Questions about a helical binder for the BppU N-terminal domain

How does a small helical protein hold on to a surface that offers several kinds of chemistry at once? The target is a bacterial BppU N-terminal domain-containing protein. Its site brings together positively charged lysines and arginines, small greasy patches, and loops whose exposed backbone can form hydrogen bonds. A binder has to answer charge with charge, grease with grease, and leave few polar groups unpaired. Structures and binding effects alike are computed here, not measured, and they may be wrong.

Target sequence: MKPFRVGNSKNIKVTVTDKVTKSAVDITGDKFYFTIKDAASEDDSQAAVQVSVVASGTEAQNGIVVIKVAASDTLAVEVGQYEYDIVWLKLTSAPGERETIEQGAVDFQRAVTHAQT

Starting binder sequence: NIFDMVFTPDQLDSIYLTLMKLFLETEDEKEKISIRDIIIRIMKENYKKGQVSAEDFVDIMENFEDMELSPEDEAFKKMVEEEYEEEEKANN

Here is the predicted structure of the unmutated complex.
């Protein structure tokens, strides 16, 4: 994942497709969570960032949702290495089911990096 | 004039975060627009001076994606976005 910048927003586009048919999945009404936590932390209650969205509109009918991480969500985050996941809570499409659709490492960097020597 | 000063990257980042915090904390729309325009002008001038990269500028401008920009600032943003896209392709 591209690094986050302290004090900057970031839009995360999620596209859900059926692995077998390759067709878009109607995710309307499903909820998506984006969580960032310190790599040393084992407790989700200490997440550096946790945001969610309920998929809606024409995009959701085509399996698309945008998770918006606001500048206010990143402003107090310390520069460093973190872990993230994206969880699909299938509220309408398959009630009671959830799926981790993405996970990995992500960095927080300064907004103005100009690190060229 | 603050817009003509040369900043270190650390100073510029600190100025940006201070103004961005003020922008986020301000509720009056007219005042938020004024603070936004100060941020854009500082970043534009420092991009021209080579103190702000195209990547950093584009990322900063995404904070204001839901706001209407002046035609001048919109044109400048698009110019820098094209440069960033070229840099991105060259790095991949």
């Amino acid at each position: 994942m591209k690094p986050f910048r302290v004090g900057n927003s970031k839009n995360i586009k999620v596209t859900v497709t059926d692995k077998v048919t390759k067709s878009a999945v109607d995710i309307t009404g499903d909820k998506f969570y984006f969580t960032i936590k310190d790599a040393a932390s084992e407790d989700d209650s200490q997440a550096a960032v946790q945001v969610s969205v309920v998929a809606s509109g024409t995009e959701a009918q085509n399996g698309i949702v945008v998770i918006k991480v606001a500048a206010s969500d990143t402003l107090a985050v310390e520069v460093g290495q973190y872990e993230y996941d994206i969880v699909w809570l299938k509220l309408t499409s398959a009630p009671g089911e959830r799926e981790t659709i993405e996970q990995g490492a992500v960095d927080f960097q300064r907004a103005v990096t100009h690190a060229q020597t | 004039n603050i817009f003509d000063m040369v900043f270190t990257p650390d100073q510029l980042d600190s100025i940006y975060l201070t103004l961005m915090k003020l922008f986020l904390e301000t509720e009056d729309e007219k005042e938020k627009i004024s603070i936004r325009d100060i941020i854009i002008r500082i970043m534009k001038e420092n991009y021209k001076k080579g103190q702000v990269s195209a990547e950093d500028f584009v990322d900063i401008m995404e904070n204001f994606e839901d706001m209407e920009l002046s035609p001048e600032d919109e044109a400048f943003k698009k110019m820098v976005e094209e440069e960033y896209e070229e840099e991105e392709k060259a790095n991949n």

Which parts of the binder do the work? Mostly helix 1 and helix 3. Each design below is compared with the running best, which at first is the starting binder.

Do aspartate 59 to tyrosine and glutamate 62 to tryptophan, made together, do anything to binding at all? Yes, they are predicted to weaken it badly. Both residues sit on helix 3. Asp59 forms salt bridges with the target's Lys2 and Arg5, while Glu62 only grazes target Ser9. The modelling finds no reliable placement for the variant. Tyrosine cannot supply the lost negative charge, which is a likely reason, though the pair can't be separated. The starting binder stays the running best.

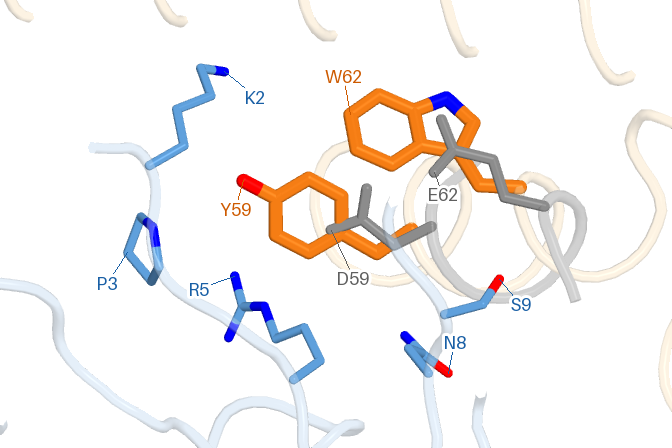
Close-up of aspartate 59 to tyrosine and glutamate 62 to tryptophan, with the old side chains gray, the new ones orange, and target Lys2, Pro3, Arg5, Asn8 and Ser9 blue. These views use one predicted model apiece and draw its polar contacts as dashes; a bond that most other predictions lack is treated as absent in the text.

After the aspartate 13 to glutamate mutation, is binding to the target going down? No, it is predicted to go up instead. On helix 1, the Asp13 side chain touches target Arg110 and Val112 and hydrogen-bonds to the backbone of Ala111 and Val112. Glu13 keeps those hydrogen bonds and lies against Arg110 and Ala111, while the binder's Pro9 gains a backbone hydrogen bond to Arg110. The longer acid probably fits while keeping its charge near the arginine. Glu13 is carried forward.

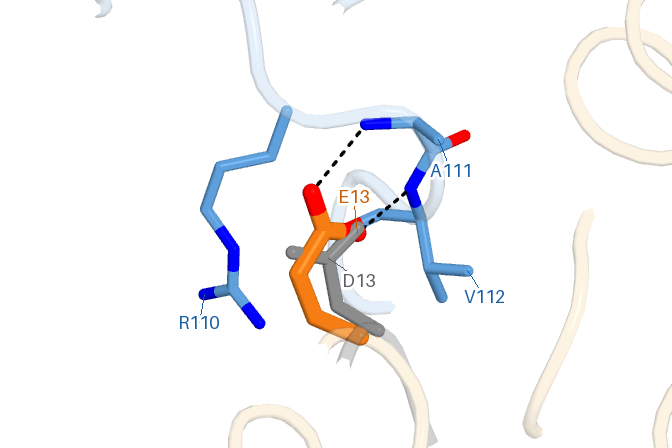
Close-up of aspartate 13 to glutamate, with target Arg110, Ala111 and Val112.

I'm worried glutamate 55 to alanine might wreck binding. Should I be? Somewhat: binding is predicted to worsen. Glu55, on helix 3, makes a salt bridge with target Arg5, and Ala55 makes no lasting contact with the target. Losing a charge partner for the arginine is the likely cost. The running best keeps Glu55.

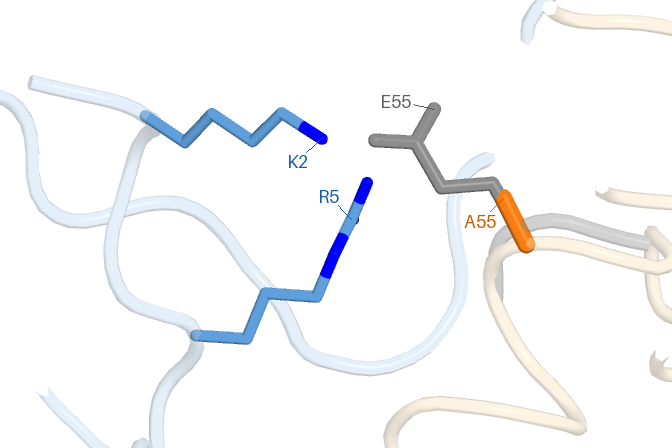
Close-up of glutamate 55 to alanine, with target Lys2 and Arg5.

Does the variant with glutamate 13 to methionine and glycine 50 to valine enhance binding? No, it is predicted to reduce binding severely. Glu13 holds the backbone of target Ala111 and Val112 and sits by Arg110; Gly50, in a loop, just brushes Ala115 and Gln116. No trustworthy pose emerges. Methionine has neither the charge nor the hydrogen bonds of glutamate, which may matter most, but valine 50 could share the blame. Neither mutation is kept.

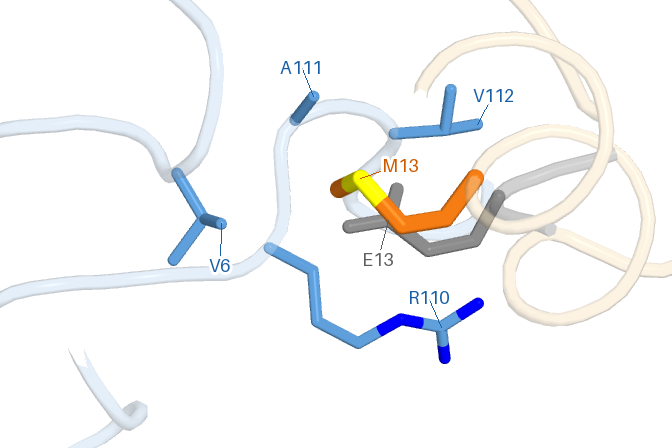
Close-up of glutamate 13 to methionine, laid onto the earlier design's pose, with target Val6, Arg110, Ala111 and Val112.

Is binding worse or better with glutamate 13 to histidine, lysine 21 to phenylalanine and glutamine 51 to glutamate? Much worse, by prediction. Besides Glu13, this design changes Lys21, which lies against target Leu75 from helix 1, and Gln51, a loop residue that lightly meets Val112, Ala115 and Thr117. The variant can't be placed with confidence. Histidine lacks glutamate's negative charge beside Arg110, a plausible problem, but three mutations at once hide the cause. The running best is unchanged.

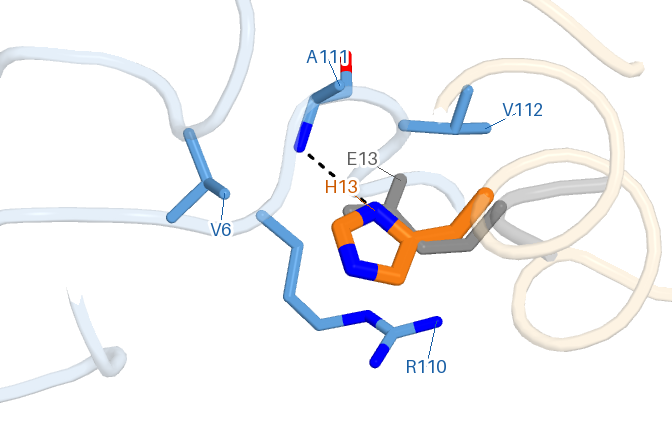
Close-up of glutamate 13 to histidine, with target Val6, Arg110, Ala111 and Val112.

Do leucine 17 to glutamine, aspartate 56 to glutamate and isoleucine 60 to glutamine do anything to binding? Yes, together they are predicted to weaken it greatly. Leu17, on helix 1, covers target Val6. On helix 3, Asp56 pairs with Arg5, touches Val112, and hydrogen-bonds to Thr113 and its backbone; Ile60 hardly reaches Asn8. The prediction no longer settles on a pose. Glutamine 17 puts a polar group against a greasy valine, one possible reason among three changes. All are dropped.

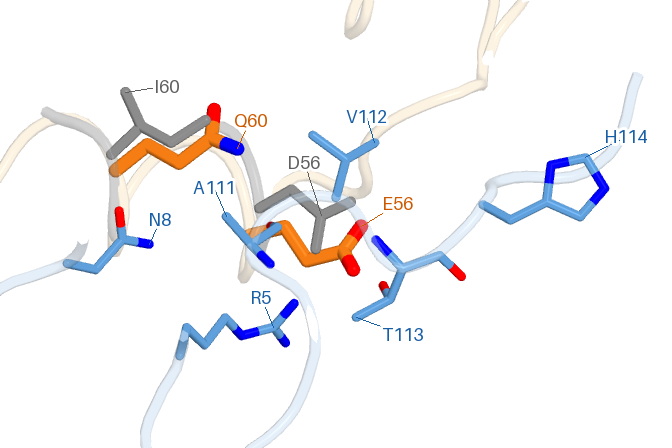
Close-up of aspartate 56 to glutamate and isoleucine 60 to glutamine, laid onto the earlier design's pose, with target Arg5, Asn8, Ala111, Val112, Thr113 and His114.

After leucine 12 to serine, valine 52 to methionine and glutamate 65 to alanine, is binding going down? Yes, a long way, according to the prediction. Leu12 rests on target Val112 from helix 1, loop residue Val52 just reaches that same valine, and Glu65, in another loop, hydrogen-bonds to Asn11. No dependable complex is modelled. Serine is small and polar, so it probably covers Val112 poorly, yet the loss of Glu65 may also count. The running best stands.

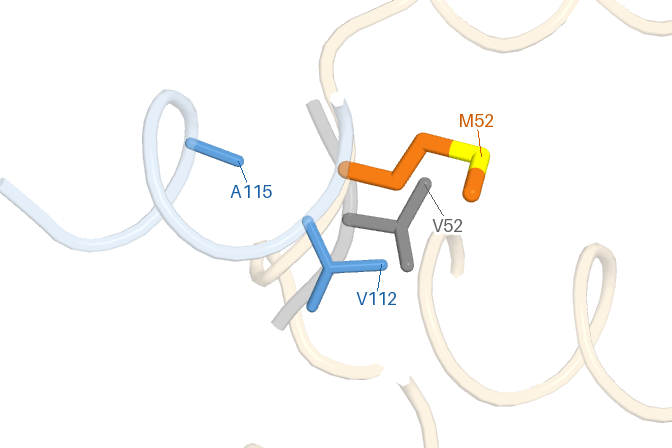
Close-up of valine 52 to methionine, with target Val112 and Ala115.

I'm worried aspartate 59 to arginine might wreck binding. Should I be? Yes, binding is predicted to collapse. In the running best, Asp59 lies against target Arg5 and forms a salt bridge with it. The new residue leaves no credible pose. This mutation stands alone, so the loss belongs to it: an arginine here likely repels the target's own arginine. Asp59 stays.

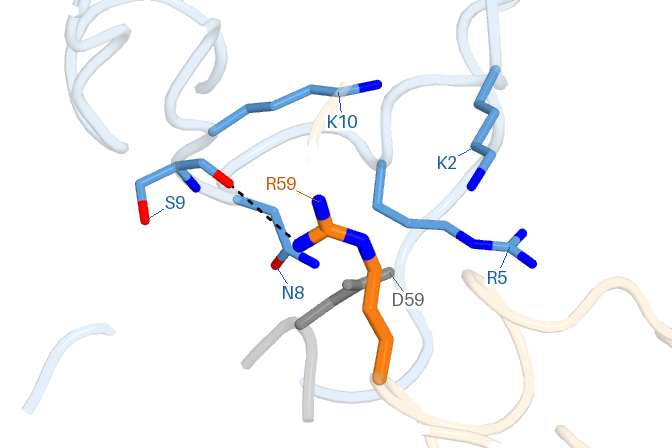
Close-up of aspartate 59 to arginine, with target Lys2, Arg5, Asn8, Ser9 and Lys10.

Does the variant with leucine 17 to asparagine and glutamate 62 to arginine enhance binding? No, it is predicted to bind far less well. Leu17 covers target Val6, and Glu62 scarcely meets Ser9. The variant gets no firm placement. Asparagine is polar and smaller than leucine, a poor match for valine, though arginine 62 changes at the same time. Neither goes forward.

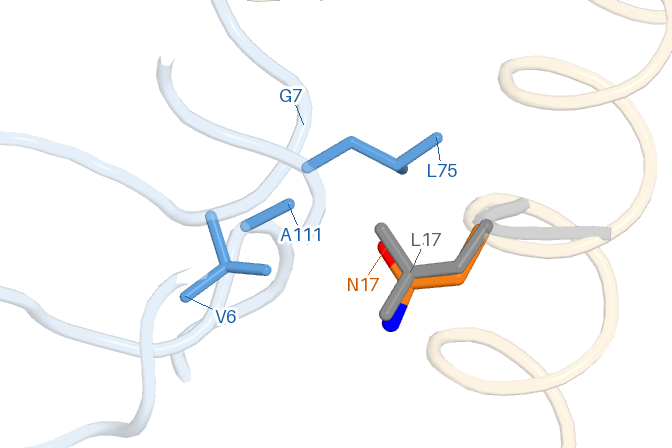
Close-up of leucine 17 to asparagine, laid onto the earlier design's pose, with target Val6, Gly7, Leu75 and Ala111.

Is binding worse or better with leucine 12 to alanine, glutamate 13 to proline and aspartate 66 to glycine? Far worse, the prediction says. Leu12 and Glu13 are the helix 1 residues that meet target Val112 and the nearby backbone, while Asp66, in a loop, only skims Lys68. No solid pose remains. Proline tends to disrupt a helix and cannot replace glutamate's side-chain hydrogen bonds, a probable part of the failure. The running best holds.

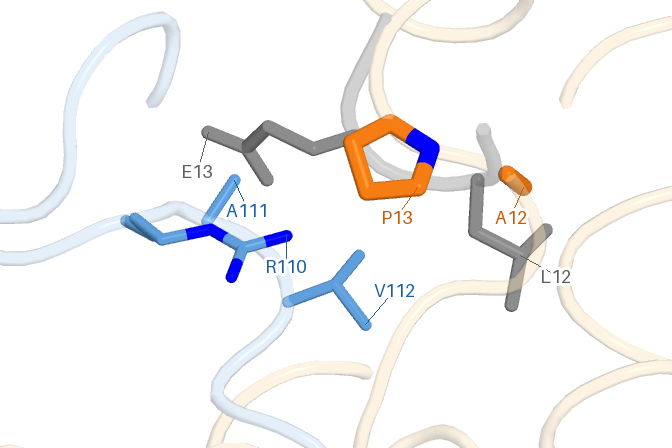
Close-up of glutamate 13 to proline and leucine 12 to alanine, laid onto the earlier design's pose, with target Arg110, Ala111 and Val112.

Do proline 9 to aspartate, leucine 12 to tryptophan and glutamate 62 to glutamine do anything to binding? Yes, they are predicted to weaken it sharply. Pro9, on helix 1, gives a backbone hydrogen bond to target Arg110; Leu12 covers Val112; Glu62 touches Ser9 only in passing. The interface can't be modelled reliably. Tryptophan is greasy but much larger than leucine and may not fit, though the other two changes leave this open. None is kept.

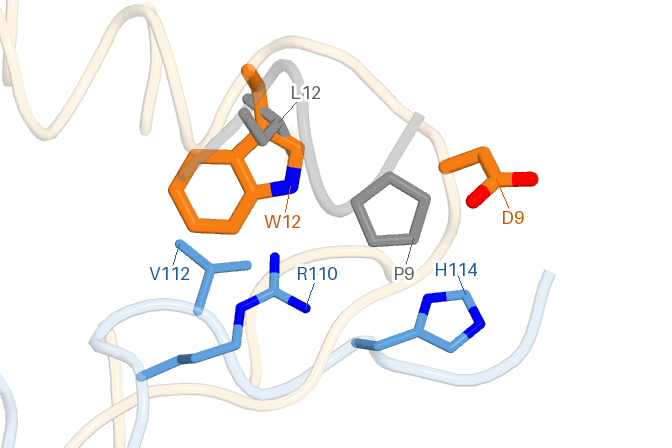
Close-up of proline 9 to aspartate and leucine 12 to tryptophan, laid onto the earlier design's pose, with target Arg110, Val112 and His114.

After glutamate 62 to arginine and glutamate 82 to lysine, is binding going down? No, it is predicted to rise. Arg62 meets target Ser9 as lightly as Glu62 did, and residue 82, on helix 4, has no steady contact before or after. Nearby, Asp59 gives up its salt bridge with Arg5 but hydrogen-bonds to Asn8, and Asn63 gains a hydrogen bond to the backbone of Gly7. These shifts don't fully explain the gain, and the two mutations aren't separated. Both are carried forward.

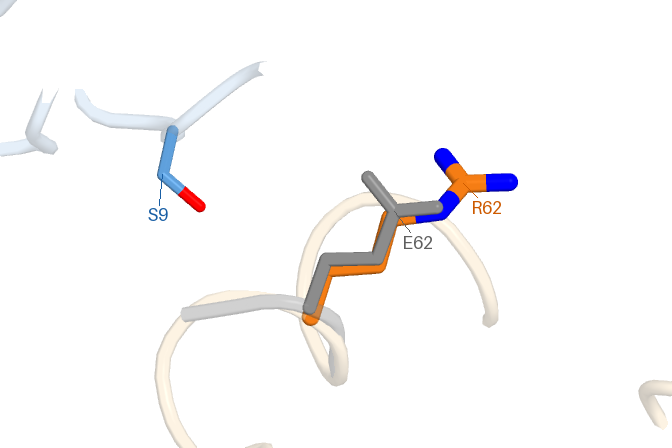
Close-up of glutamate 62 to arginine, with target Ser9.

I'm worried serine 53 to alanine, glutamate 55 to alanine and isoleucine 60 to phenylalanine might wreck binding. Should I be? No, together they are predicted to enhance it. Ala53, in the loop before helix 3, now lightly touches target Thr113; Ala55 only brushes Arg5, losing the salt bridge; Phe60 still just reaches Asn8. Elsewhere Asp10 gains a hydrogen bond to His114, and Arg62 settles against Ser9 and Lys10. Alanine 55 alone did harm in an earlier background, so the companions or the newer background may offset its cost; Asp56 still pairs with Arg5. All three join the running best.

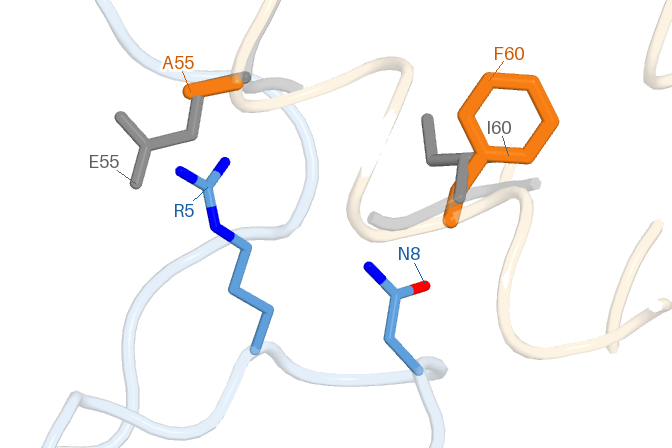
Close-up of glutamate 55 to alanine and isoleucine 60 to phenylalanine, with target Arg5 and Asn8.

Does the alanine 53 to glycine variant enhance binding? No, it is predicted to reduce it greatly. Gly53 loses the light touch on target Thr113, and Asp56 loses its contacts with the side chains of Val112 and Thr113. Asp59 trades its hydrogen bond to Asn8 for a salt bridge with Arg5, while Glu13 and Phe60 pick up Val112 and Ala111. Glycine may make the loop too flexible, but these mixed contacts don't account for so large a drop. Ala53 stays.

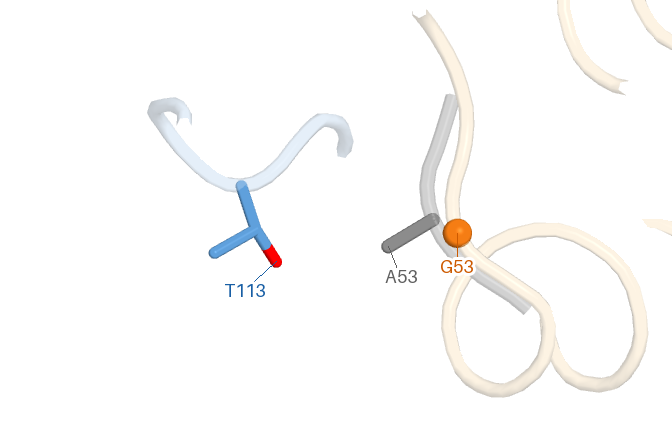
Close-up of alanine 53 to glycine, with target Thr113.

Is binding worse or better with leucine 12 to methionine? Much worse, as predicted. Leu12 covers target Val112, and with methionine the pose is no longer reliable. Since methionine is also greasy, polarity can't be the reason; its different shape may be, but the contacts don't show it. The running best keeps leucine.

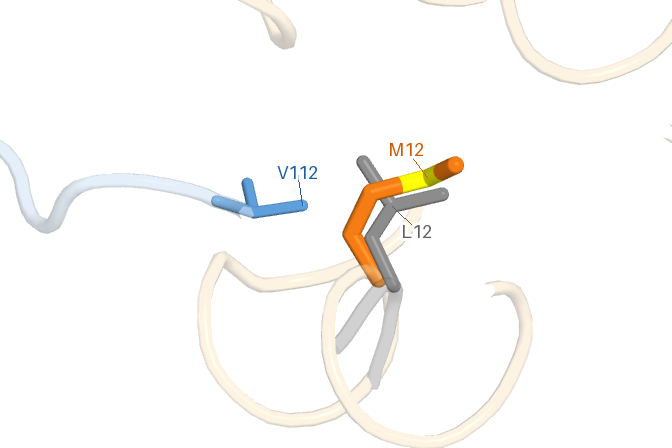
Close-up of leucine 12 to methionine, laid onto the earlier design's pose, with target Val112.

Do leucine 24 to arginine and aspartate 56 to serine do anything to binding? Yes, the pair is predicted to weaken it heavily. Leu24, on helix 1, lies over target Ala71 and Ser72; Asp56 pairs with Arg5 and hydrogen-bonds to Thr113. The model gives no convincing arrangement. Serine has no charge for Arg5, a likely cost, but arginine 24 may be just as harmful. Both are left out.

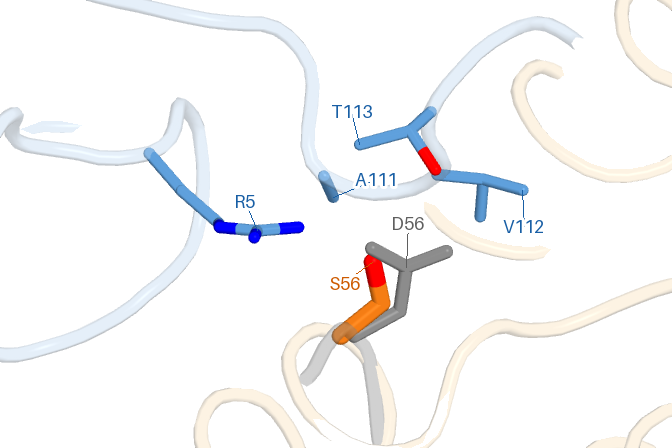
Close-up of aspartate 56 to serine, laid onto the earlier design's pose, with target Arg5, Ala111, Val112 and Thr113.

After leucine 12 to arginine, is binding going down? Yes, steeply, in the prediction. Here the leucine resting on target Val112 becomes long and charged, and no stable pose is found. A charge facing a greasy valine is probably unfavorable. Leu12 remains.

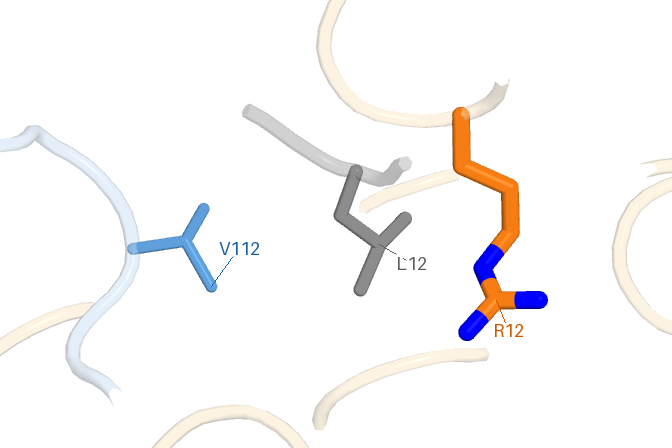
Close-up of leucine 12 to arginine, laid onto the earlier design's pose, with target Val112.

I'm worried glutamate 13 to isoleucine might wreck binding. Should I be? Yes, it is predicted to worsen binding drastically. Glu13 sits by target Arg110 and hydrogen-bonds to the backbone of Ala111 and Val112. Isoleucine can do neither job, being uncharged and unable to hydrogen-bond through its side chain, and the complex loses its dependable pose. Glu13 stays.

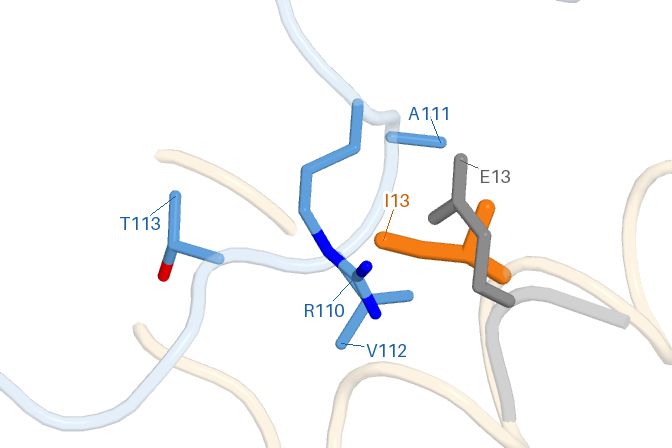
Close-up of glutamate 13 to isoleucine, laid onto the earlier design's pose, with target Arg110, Ala111, Val112 and Thr113.

So which design comes out on top? The one carrying glutamate 13, alanine 53, alanine 55, phenylalanine 60, arginine 62 and lysine 82, predicted to bind far better than the starting binder.

Final binder sequence: NIFDMVFTPDQLESIYLTLMKLFLETEDEKEKISIRDIIIRIMKENYKKGQVAAADFVDFMRNFEDMELSPEDEAFKKMVEKEYEEEEKANN

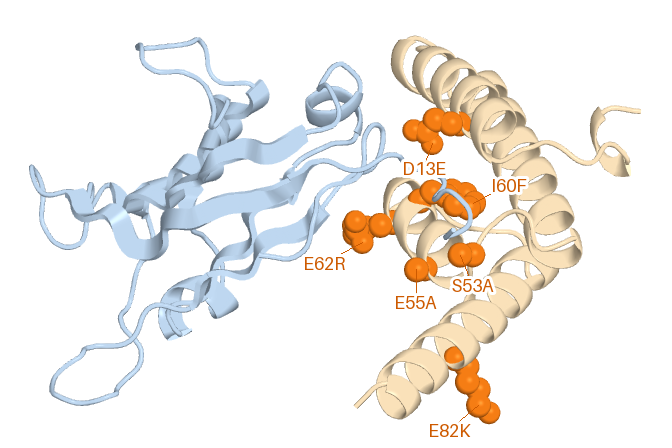
The whole final complex, target pale blue and binder pale orange, with the side chains that differ from the start as orange spheres.

What does this target want from a binder, then? The predictions favor an acid at position 13, with glutamate ahead of aspartate, to meet Arg110 and the backbone beside it; every non-acidic residue tried there loses, isoleucine even on its own. They favor leucine at 12 over Val112, since methionine and arginine each fail alone. They favor aspartate at 59 near Arg5 and Asn8, and speak clearly against arginine there.

Other lessons are less certain. Aspartate at 56, and leucine at 17 and 24, look worth keeping for their contacts with Arg5 and Thr113, with Val6 and Leu75, and with Ala71 and Ser72, but their replacements were only tried in company. Arginine 62 belongs to a winning pair, and alanine 55 helps only as part of a group. At 53, alanine is favored over glycine. Overall, the predictions favor acids facing the target's arginines and leucines over its greasy patches, and advise against swapping either for a side chain of another character.